Mutating a nanobody against an HTH asnC-type domain-containing protein

The target is an HTH asnC-type domain-containing protein, or possibly one domain of it: MGLSEAAVRQRVQKLLDQGVMQIVAVTDPLTVGFRRQAMVGINVEGDLDPVADALTAMAECEYVVMTAGSFDLMVEIVCEDDDHLLDVINKRIRTLPGVRSTESFVYLKLKKQTYMWGTR

The starting nanobody, numbered sequentially along its chain, is: QVQLVESGGGLVQSGDSLRLSCTASGRTDIINVMGWYRQAPGKRRELVADISDEGEIKYADSVKGRFTISRDNTKDTVYLQMNSLKPEDTAVYYCNASNEITLNSYWGKGTQVTVSS

A model of the two together, with the target as the first chain:
């Protein structure tokens, strides 16, 4: 680099102070001790909102998305181990009132995970 | 991918028997557990009984000795024989088909069982 480390830090700090840049930490759940991650596709009979609200209240649910496609809802869950994953899917998600079917996509390897952050 | 059709519900008196059946169609090769859940008004849906394709059976404590689950794998059909019915057994009974490895789960529309005193 043509700049000292200190000069780079000062330039970065000025951008942060001006609100032009944000620095965020993004973690890989599998790296920080969550050994199981899955996407669950859900079809619902009736109103989606009560099901989506129940899912949103669950600590294990990282994303709850209403979709237009083969599933009415898609939910990303993060669990500590296989027993936790089984409990969440089998005892909590699939038995929610209104759930007609669930299909699970257990993650094997996370190839890319990117979060976009910014002002809009 | 899997459709379930229940039959056999109805209105009976305390002490009577009913037999429920549920037939699966579609991708039945992906299903290894079939069973029955029930839901009374204001209560959560609860397991009544299930049976695996290898014959492993589970019953809820409240129905042991009174209900019998059986399965005909050649017809993809599960049966629930309900004897000595009580008013507490009144509920909508739902058929469930699932796979223990893939965790996929499919529900029927349910059949009403009403037990009068």
């Amino acid at each position: 680099m043509g700049l000292s480390e200190a000069a780079v830090r000062q330039r970065v700090q000025k951008l942060l102070d001006q609100g032009v840049m944000q620095i965020v930490a993004v973690t890989d759940p599998l790296t920080v001790g969550f050994r199981r991650q899955a996407m669950v596709g859900i079809n619902v009979e009736g109103d989606l909102d009560p099901v989506a609200d129940a899912l949103t209240a669950m600590a294990e649910c990282e994303y709850v998305v209403m979709t237009a496609g083969s599933f009415d809802l898609m939910v990303e869950i993060v669990c500590e181990d296989d027993d936790h994953l089984l409990d969440v899917i089998n005892k909590r998600i699939r038995t929610l009132p209104g759930v007609r079917s669930t299909e699970s996509f257990v993650y094997l390897k996370l190839k890319k995970q990117t979060y976009m952050w910014g002002t809009r | 991918q899997v459709q379930l059709v229940e039959s056999g519900g109805g209105l009976v008196q305390s002490g009577d028997s009913l037999r429920l059946s549920c037939t699966a169609s579609g991708r039945t090769d992906i299903i290894n557990v079939m069973g029955w859940y029930r839901q009374a008004p204001g209560k959560r849906r609860e397991l009544v009984a299930d049976i695996s394709d290898e014959g492993e059976i589970k019953y809820a404590d409240s129905v042991k000795g009174r209900f019998t689950i059986s399965r005909d794998n050649t017809k993809d059909t599960v049966y629930l024989q309900m004897n000595s019915l009580k008013p507490e057994d009144t509920a909508v009974y739902y058929c469930n088909a699932s796979n223990e490895i893939t965790l996929n789960s499919y529900w029927g529309k349910g059949t009403q069982v009403t037990v009068s005193s």

All complexes described here are computer models, so every binding outcome is a prediction and not a measurement.

The mutant Thr102Arg is predicted to bind better than the starting design. This CDR3 residue only grazes target Ser104, as either threonine or arginine. The new hydrogen bonds appear elsewhere: binder Asn96 and Ser105 bond to target Arg94, and the backbone of binder Leu103 bonds to target Ser104. Arginine may therefore act indirectly, by changing how the loop settles. This mutant becomes the running best.

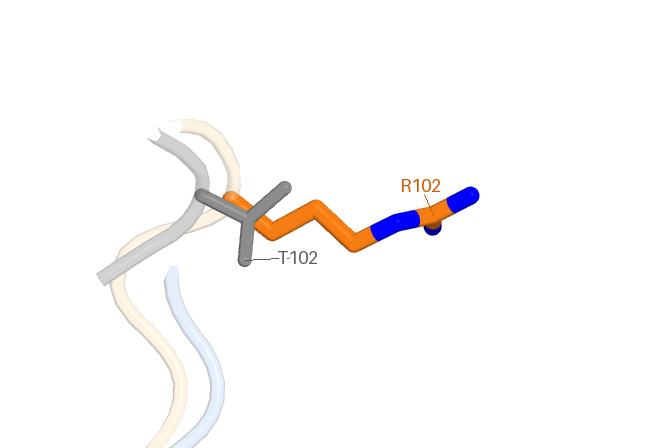
Thr102Arg, with the old side chain in gray and the new in orange; target residues, blue in these close-ups, are too distant to appear here. Each close-up shows one of several predicted models, with close polar atoms joined by dashes; a bond that most other predictions lack is treated as absent in the text.

Ser105Gly+Tyr106Asn is expected to be a far weaker binder than the running best, and yields no reliable complex. Binder Ser105 had touched target Arg94 and paired its backbone with target Thr102, as neighboring strands do in a sheet. Binder Tyr106 had rested on target Ser101 and Glu103, hydrogen-bonding to the latter. Glycine may loosen the pairing and asparagine lacks the broad ring, but their effects cannot be separated.

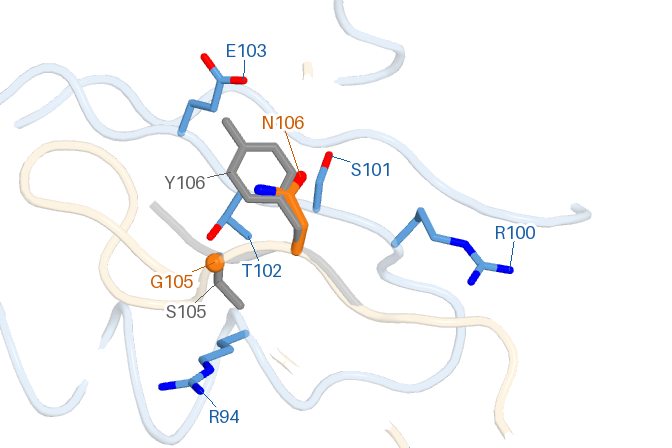
Ser105Gly+Tyr106Asn laid onto the earlier pose, near target Arg94, Ser101, Thr102 and Glu103.

Asn96Asp+Tyr106Ser is a much poorer predicted binder, with no trustworthy placement on the target. Binder Asn96, at the base of CDR3, had hydrogen-bonded to target Arg94, and aspartate might seem a good partner for that positive charge. Any such benefit fails to rescue the pair. Losing the ring of binder Tyr106 is a plausible cause, although aspartate could also contribute.

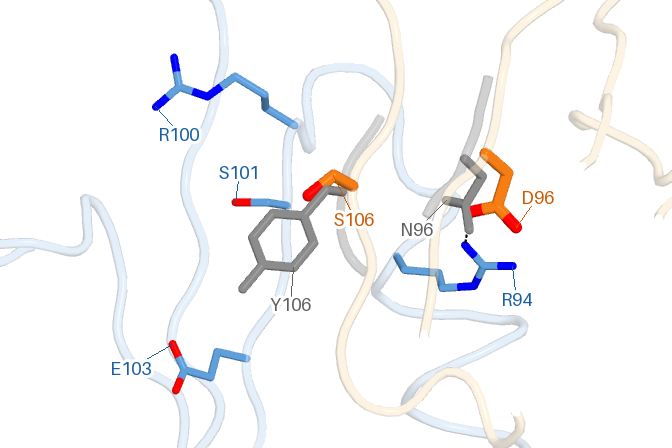
Asn96Asp+Tyr106Ser with target Arg94, Arg100, Ser101 and Glu103.

With Leu103Met, predicted binding is about the same. Binder Leu103 lies against Leu86 and Ile89 on a target helix. The longer, flexible methionine keeps these contacts and the backbone bond to target Ser104, and also reaches target Leu85 and Asn90. It suits this largely hydrophobic patch, but the wider contact brings no clear gain, and the running best keeps leucine.

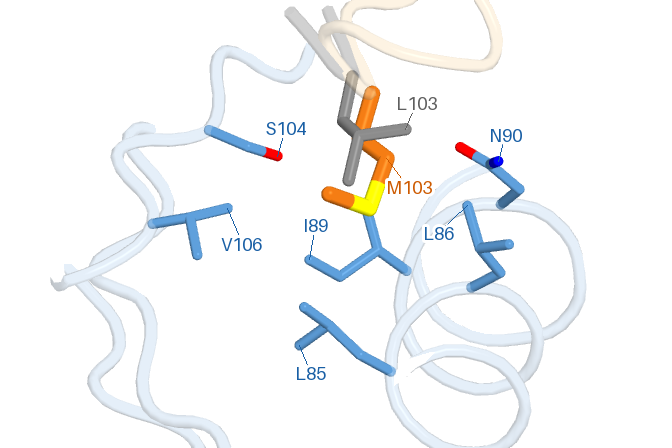
Leu103Met with target Leu85, Leu86, Ile89 and Asn90.

Asn104Ser also leaves predicted binding essentially unchanged. Both side chains at this CDR3 position sit against Glu103 on the target strand, so a smaller neutral, polar residue appears sufficient. The mutation is not kept.

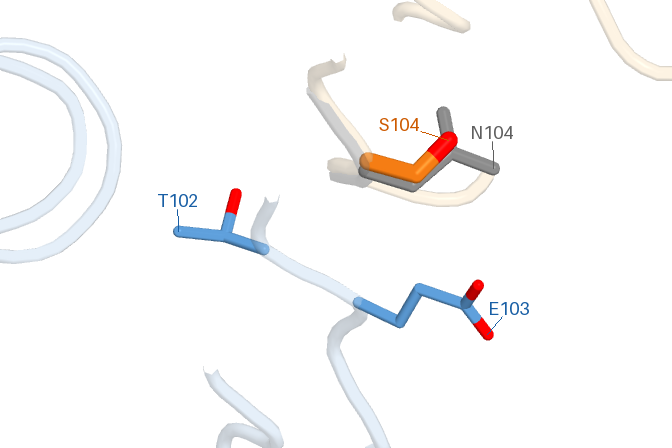
Asn104Ser beside target Thr102 and Glu103.

Ile57Thr+Ser98Ala is expected to bind about as well as the running best. Binder residue 57, in CDR2, has no lasting contact with the target in either form. Binder residue 98, in CDR3, merely brushes target Arg94 with or without its hydroxyl. Neither mutation is adopted here.

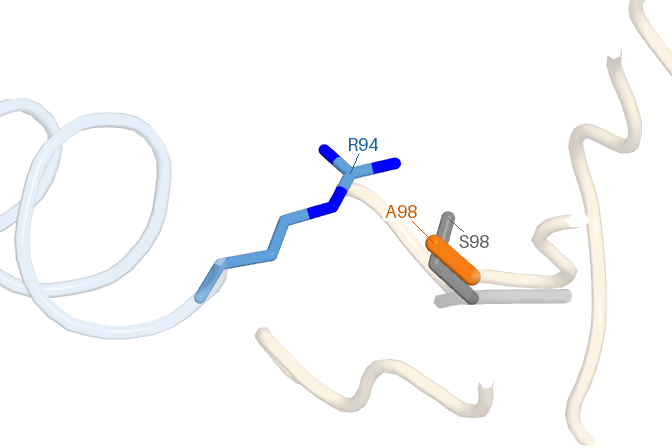
Ser98Ala near target Arg94.

Glu54Asp makes no appreciable difference to predicted binding. It shortens an acidic CDR2 side chain that has no stable partner on the target before or after, and the running best stands.

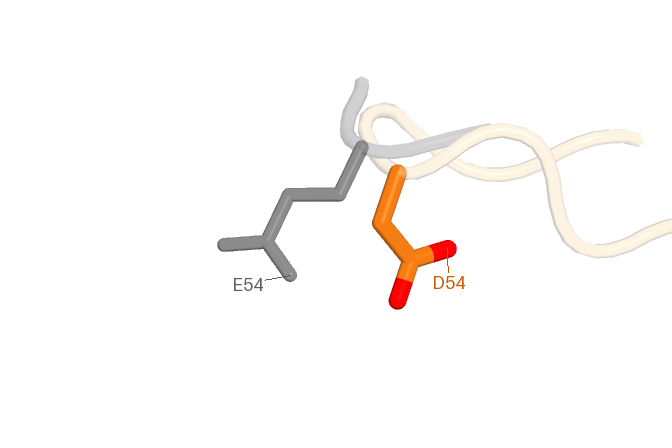
Glu54Asp, with no target residue near enough to draw.

Leu103Phe+Ser105Ala is predicted to bind far worse, and its position on the target becomes uncertain. A rigid aromatic ring may fit poorly where binder Leu103 met target Leu86 and Ile89. Alanine, meanwhile, removes the hydroxyl of binder Ser105, which had hydrogen-bonded to target Arg94. Either change, or both, could be responsible.

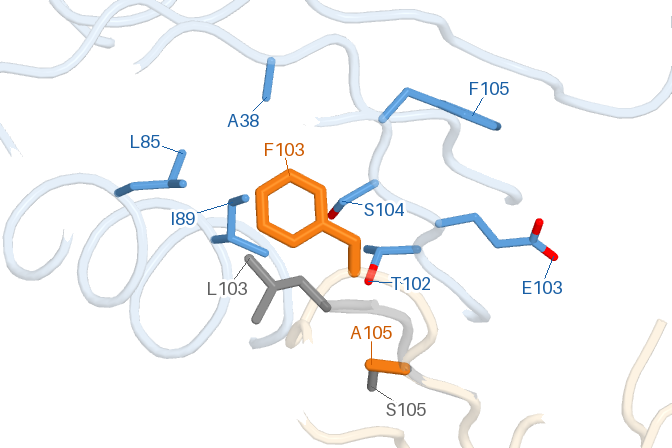
Leu103Phe+Ser105Ala laid onto the earlier pose, near target Leu85, Ile89, Thr102 and Ser104.

Asn104Gly is a far poorer predicted binder, for which no dependable complex emerges. Binder Asn104 had rested against target Glu103, a role that serine can also fill. Glycine offers no side chain and frees the backbone between binder residues 103 and 105, both of which make backbone bonds to the target strand. That added flexibility probably matters alongside the lost contact.

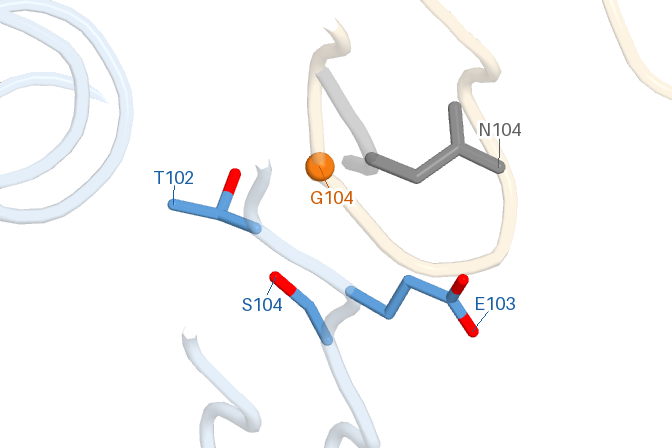
Asn104Gly laid onto the earlier pose, beside target Thr102, Glu103 and Ser104.

For Arg102Lys+Asn104Ser, the prediction is on a par with the running best. The binder's lysine keeps the positive charge and, like arginine, only skims target Ser104, while the binder's new serine still meets target Glu103. These conservative changes are tolerated but not carried forward.

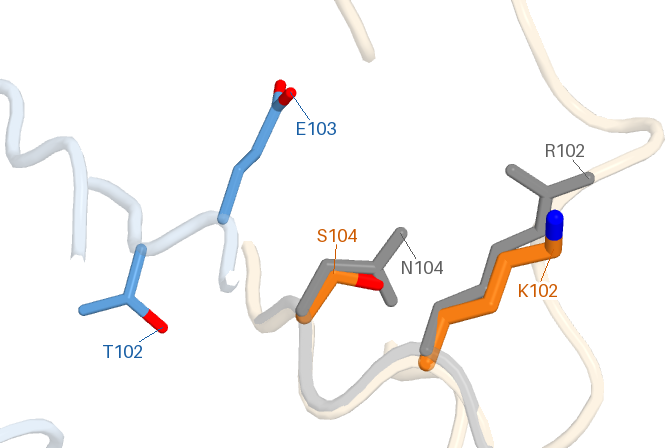
Arg102Lys+Asn104Ser near target Thr102 and Glu103.

Leu103Thr+Ser105Tyr is expected to be a much weaker binder, and the model cannot place it with confidence. Threonine is shorter and more polar than the leucine that covered target Leu86 and Ile89. Tyrosine puts a large ring where binder Ser105 fitted between target Arg94 and Thr102. Lost hydrophobic contact and crowding are both plausible explanations.

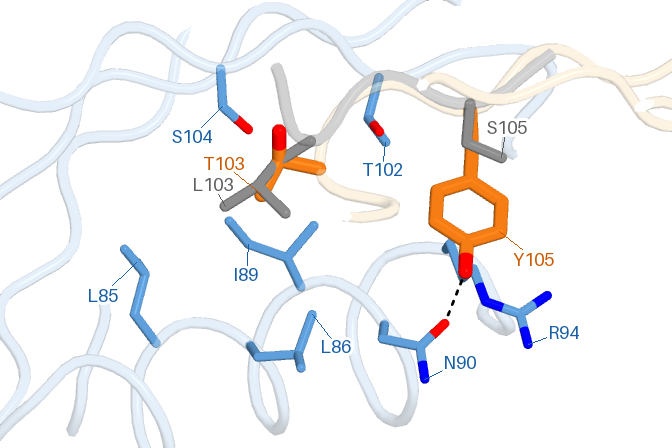
Leu103Thr+Ser105Tyr with target Leu86, Ile89, Arg94 and Thr102.

Arg102Lys+Asn104Glu is predicted to bind far worse and has no convincing bound arrangement. Lysine at binder position 102 was tolerated alongside serine at 104, which points to the glutamate. It brings a negative charge to the spot where asparagine touched target Glu103, so repulsion is a likely cause.

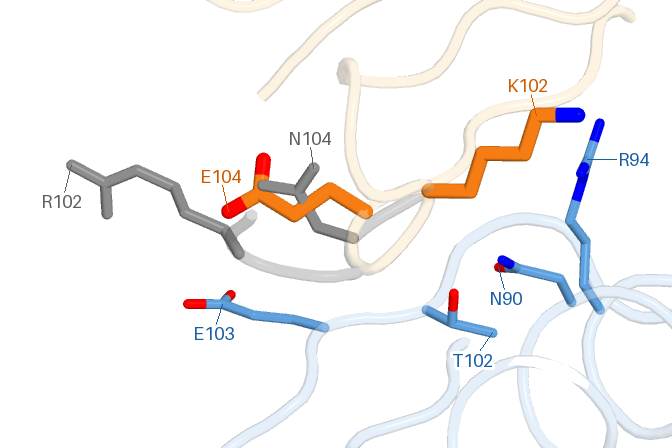
Arg102Lys+Asn104Glu with target Asn90, Arg94, Thr102 and Glu103.

Ser105Arg is a much poorer predicted binder, without a reliable fit to the target. Binder Ser105 had bonded to target Arg94 while its backbone lay close against target Thr102. Arginine is probably too large for this space, and it also brings like charges together.

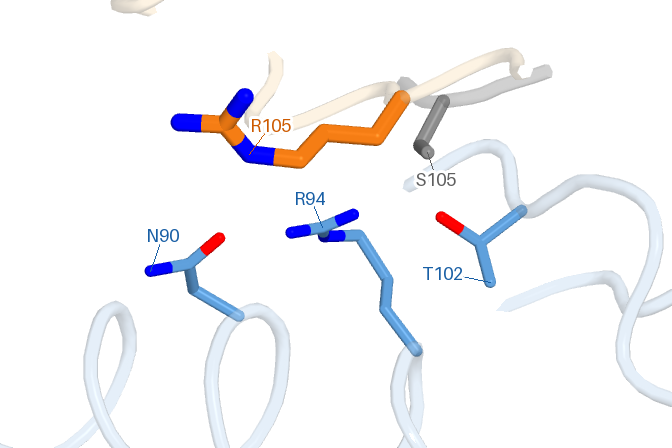
Ser105Arg among target Asn90, Arg94 and Thr102.

Ser105Gln is likewise expected to be a far weaker binder, with no well-defined complex. Glutamine is neutral and can form hydrogen bonds, yet it cannot stand in for serine beside target Arg94 and Thr102. Size thus looks like a constraint in its own right. Smaller residues have appeared here only in double mutants, so the need for the hydroxyl remains unsettled.

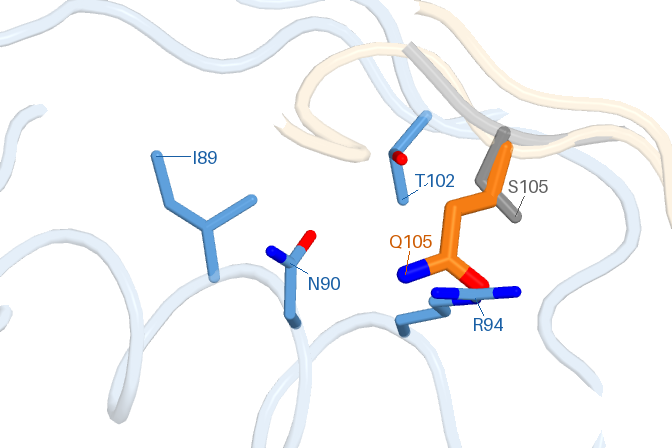
Ser105Gln laid onto the earlier pose, among target Ile89, Asn90, Arg94 and Thr102.

Ile30Glu is predicted to bind about equally well. Replacing a hydrophobic side chain with a charged one is a large chemical change, but this CDR1 position makes no sustained contact with the target either way. The running best retains isoleucine.

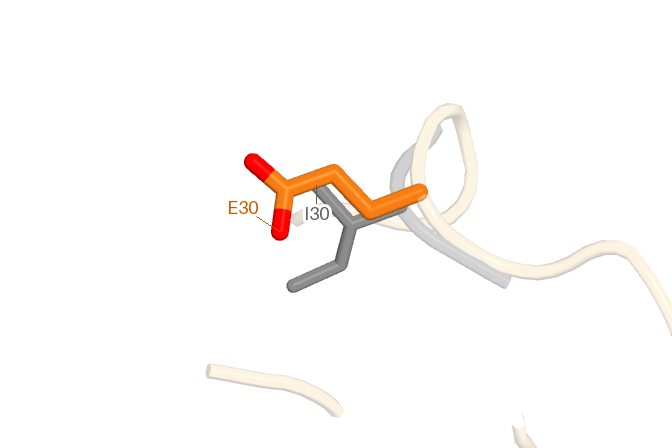
Ile30Glu, with no target residue close enough to show.

Ser98Ala+Leu103Met is a better predicted binder. The binder's alanine still only grazes target Arg94, while its methionine adds target Leu85 to the contacts with Leu86 and Ile89. Elsewhere, binder Glu100 gains a salt bridge to target Arg94, along with packing and a backbone hydrogen bond to target Asn90. Binder Tyr37 and Ser105 lose their hydrogen bonds to that arginine. Neither mutation helped in its earlier setting, so together they may reseat the loop and bring the glutamate into play. Both enter the running best.

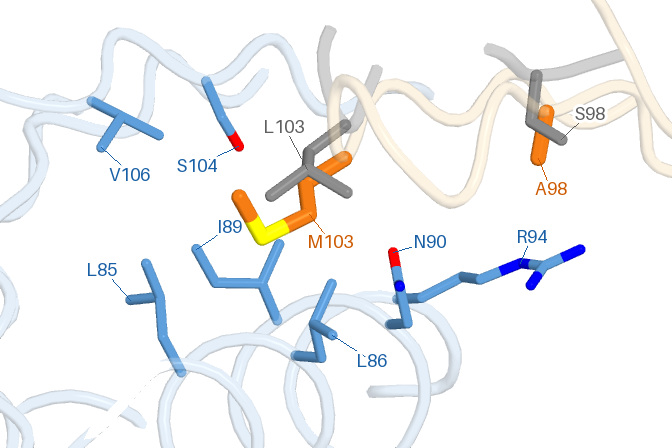
Ser98Ala+Leu103Met with target Leu85, Leu86, Ile89, Asn90 and Arg94.

Ala98Trp+Asn104His is predicted to bind worse than this new running best. The binder's tryptophan lies against target Asn90 and Arg94. Its histidine keeps asparagine's contact with target Glu103 and hydrogen bond to the backbone of target Ser104, and also packs against that serine. Binder Tyr37 regains its bond to target Arg94, and binder Trp107 reaches target Val99. However, binder Glu100 loses its salt bridge and its hold on target Asn90. The bulky tryptophan may displace it, though histidine's share is unknown. The pair is dropped despite its added packing.

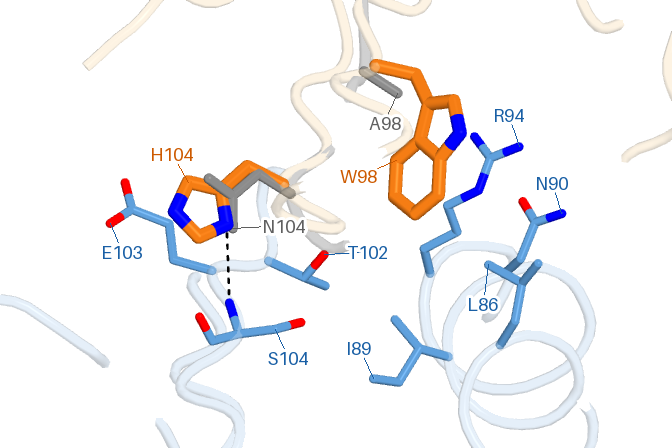
Ala98Trp+Asn104His with target Asn90, Arg94, Glu103 and Ser104.

Asn96Ile is expected to be a stronger binder. It trades a hydrogen bond to target Arg94 for packing against the same residue. Arginine has a hydrocarbon stem beneath its charged tip, and isoleucine may suit that stem while binder Glu100 satisfies the charge. Binder Met103 now reaches target Asn90, binder Ser105 gains a hydrogen bond to target Thr102, and binder Trp107 meets target Val99. Binder Glu100 loses its packing against target Asn90 but keeps the backbone bond. The mutation joins the running best.

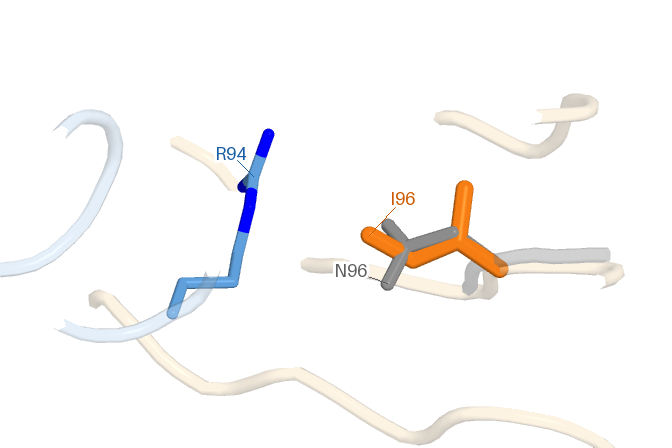
Asn96Ile beside target Arg94.

The best design overall carries Asn96Ile+Ser98Ala+Thr102Arg+Leu103Met. It is predicted to bind far better than the starting nanobody, and its interface is modeled with confidence. Its sequence is: QVQLVESGGGLVQSGDSLRLSCTASGRTDIINVMGWYRQAPGKRRELVADISDEGEIKYADSVKGRFTISRDNTKDTVYLQMNSLKPEDTAVYYCIAANEIRMNSYWGKGTQVTVSS

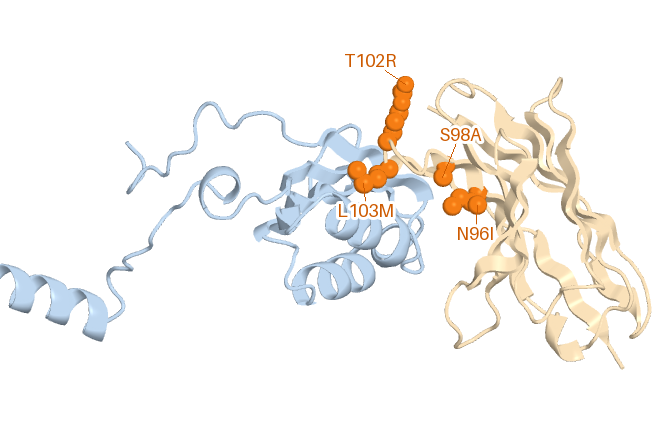
The whole final complex, with the target in pale blue, the binder in pale orange and the side chains that differ from the start as orange spheres.

Against this target, the predictions favor a CDR3 that runs along the strand from target Arg100 to Ser104 while covering the adjacent helix. Binder residues 103, 105 and 107 supply backbone hydrogen bonds to the strand. Position 103 suits a flexible hydrophobic side chain, methionine or leucine, against target Leu85, Leu86 and Ile89. Position 104 suits a small neutral, polar residue, and position 105 is best left as serine. Binder Tyr106 is worth keeping over target Ser101 and Glu103, as is the framework residue Trp107 against target Arg94, Val99 and Arg100. Binder Gln1 and Arg45 add framework hydrogen bonds to target Glu103 and the backbone of target Val99, respectively.

Around target Arg94, the favored combination is hydrophobic packing from binder Ile96 and a salt bridge from binder Glu100, with a small residue at 98 and arginine or possibly lysine at 102. The predictions argue against large side chains at binder position 105 and against glycine or a negative charge at 104. On the less direct evidence of double mutants, they also discourage phenylalanine or threonine at 103, removal of the ring at 106, and bulk at 98. The mutations tried in CDR1 and CDR2, away from the interface, offer no predicted gain.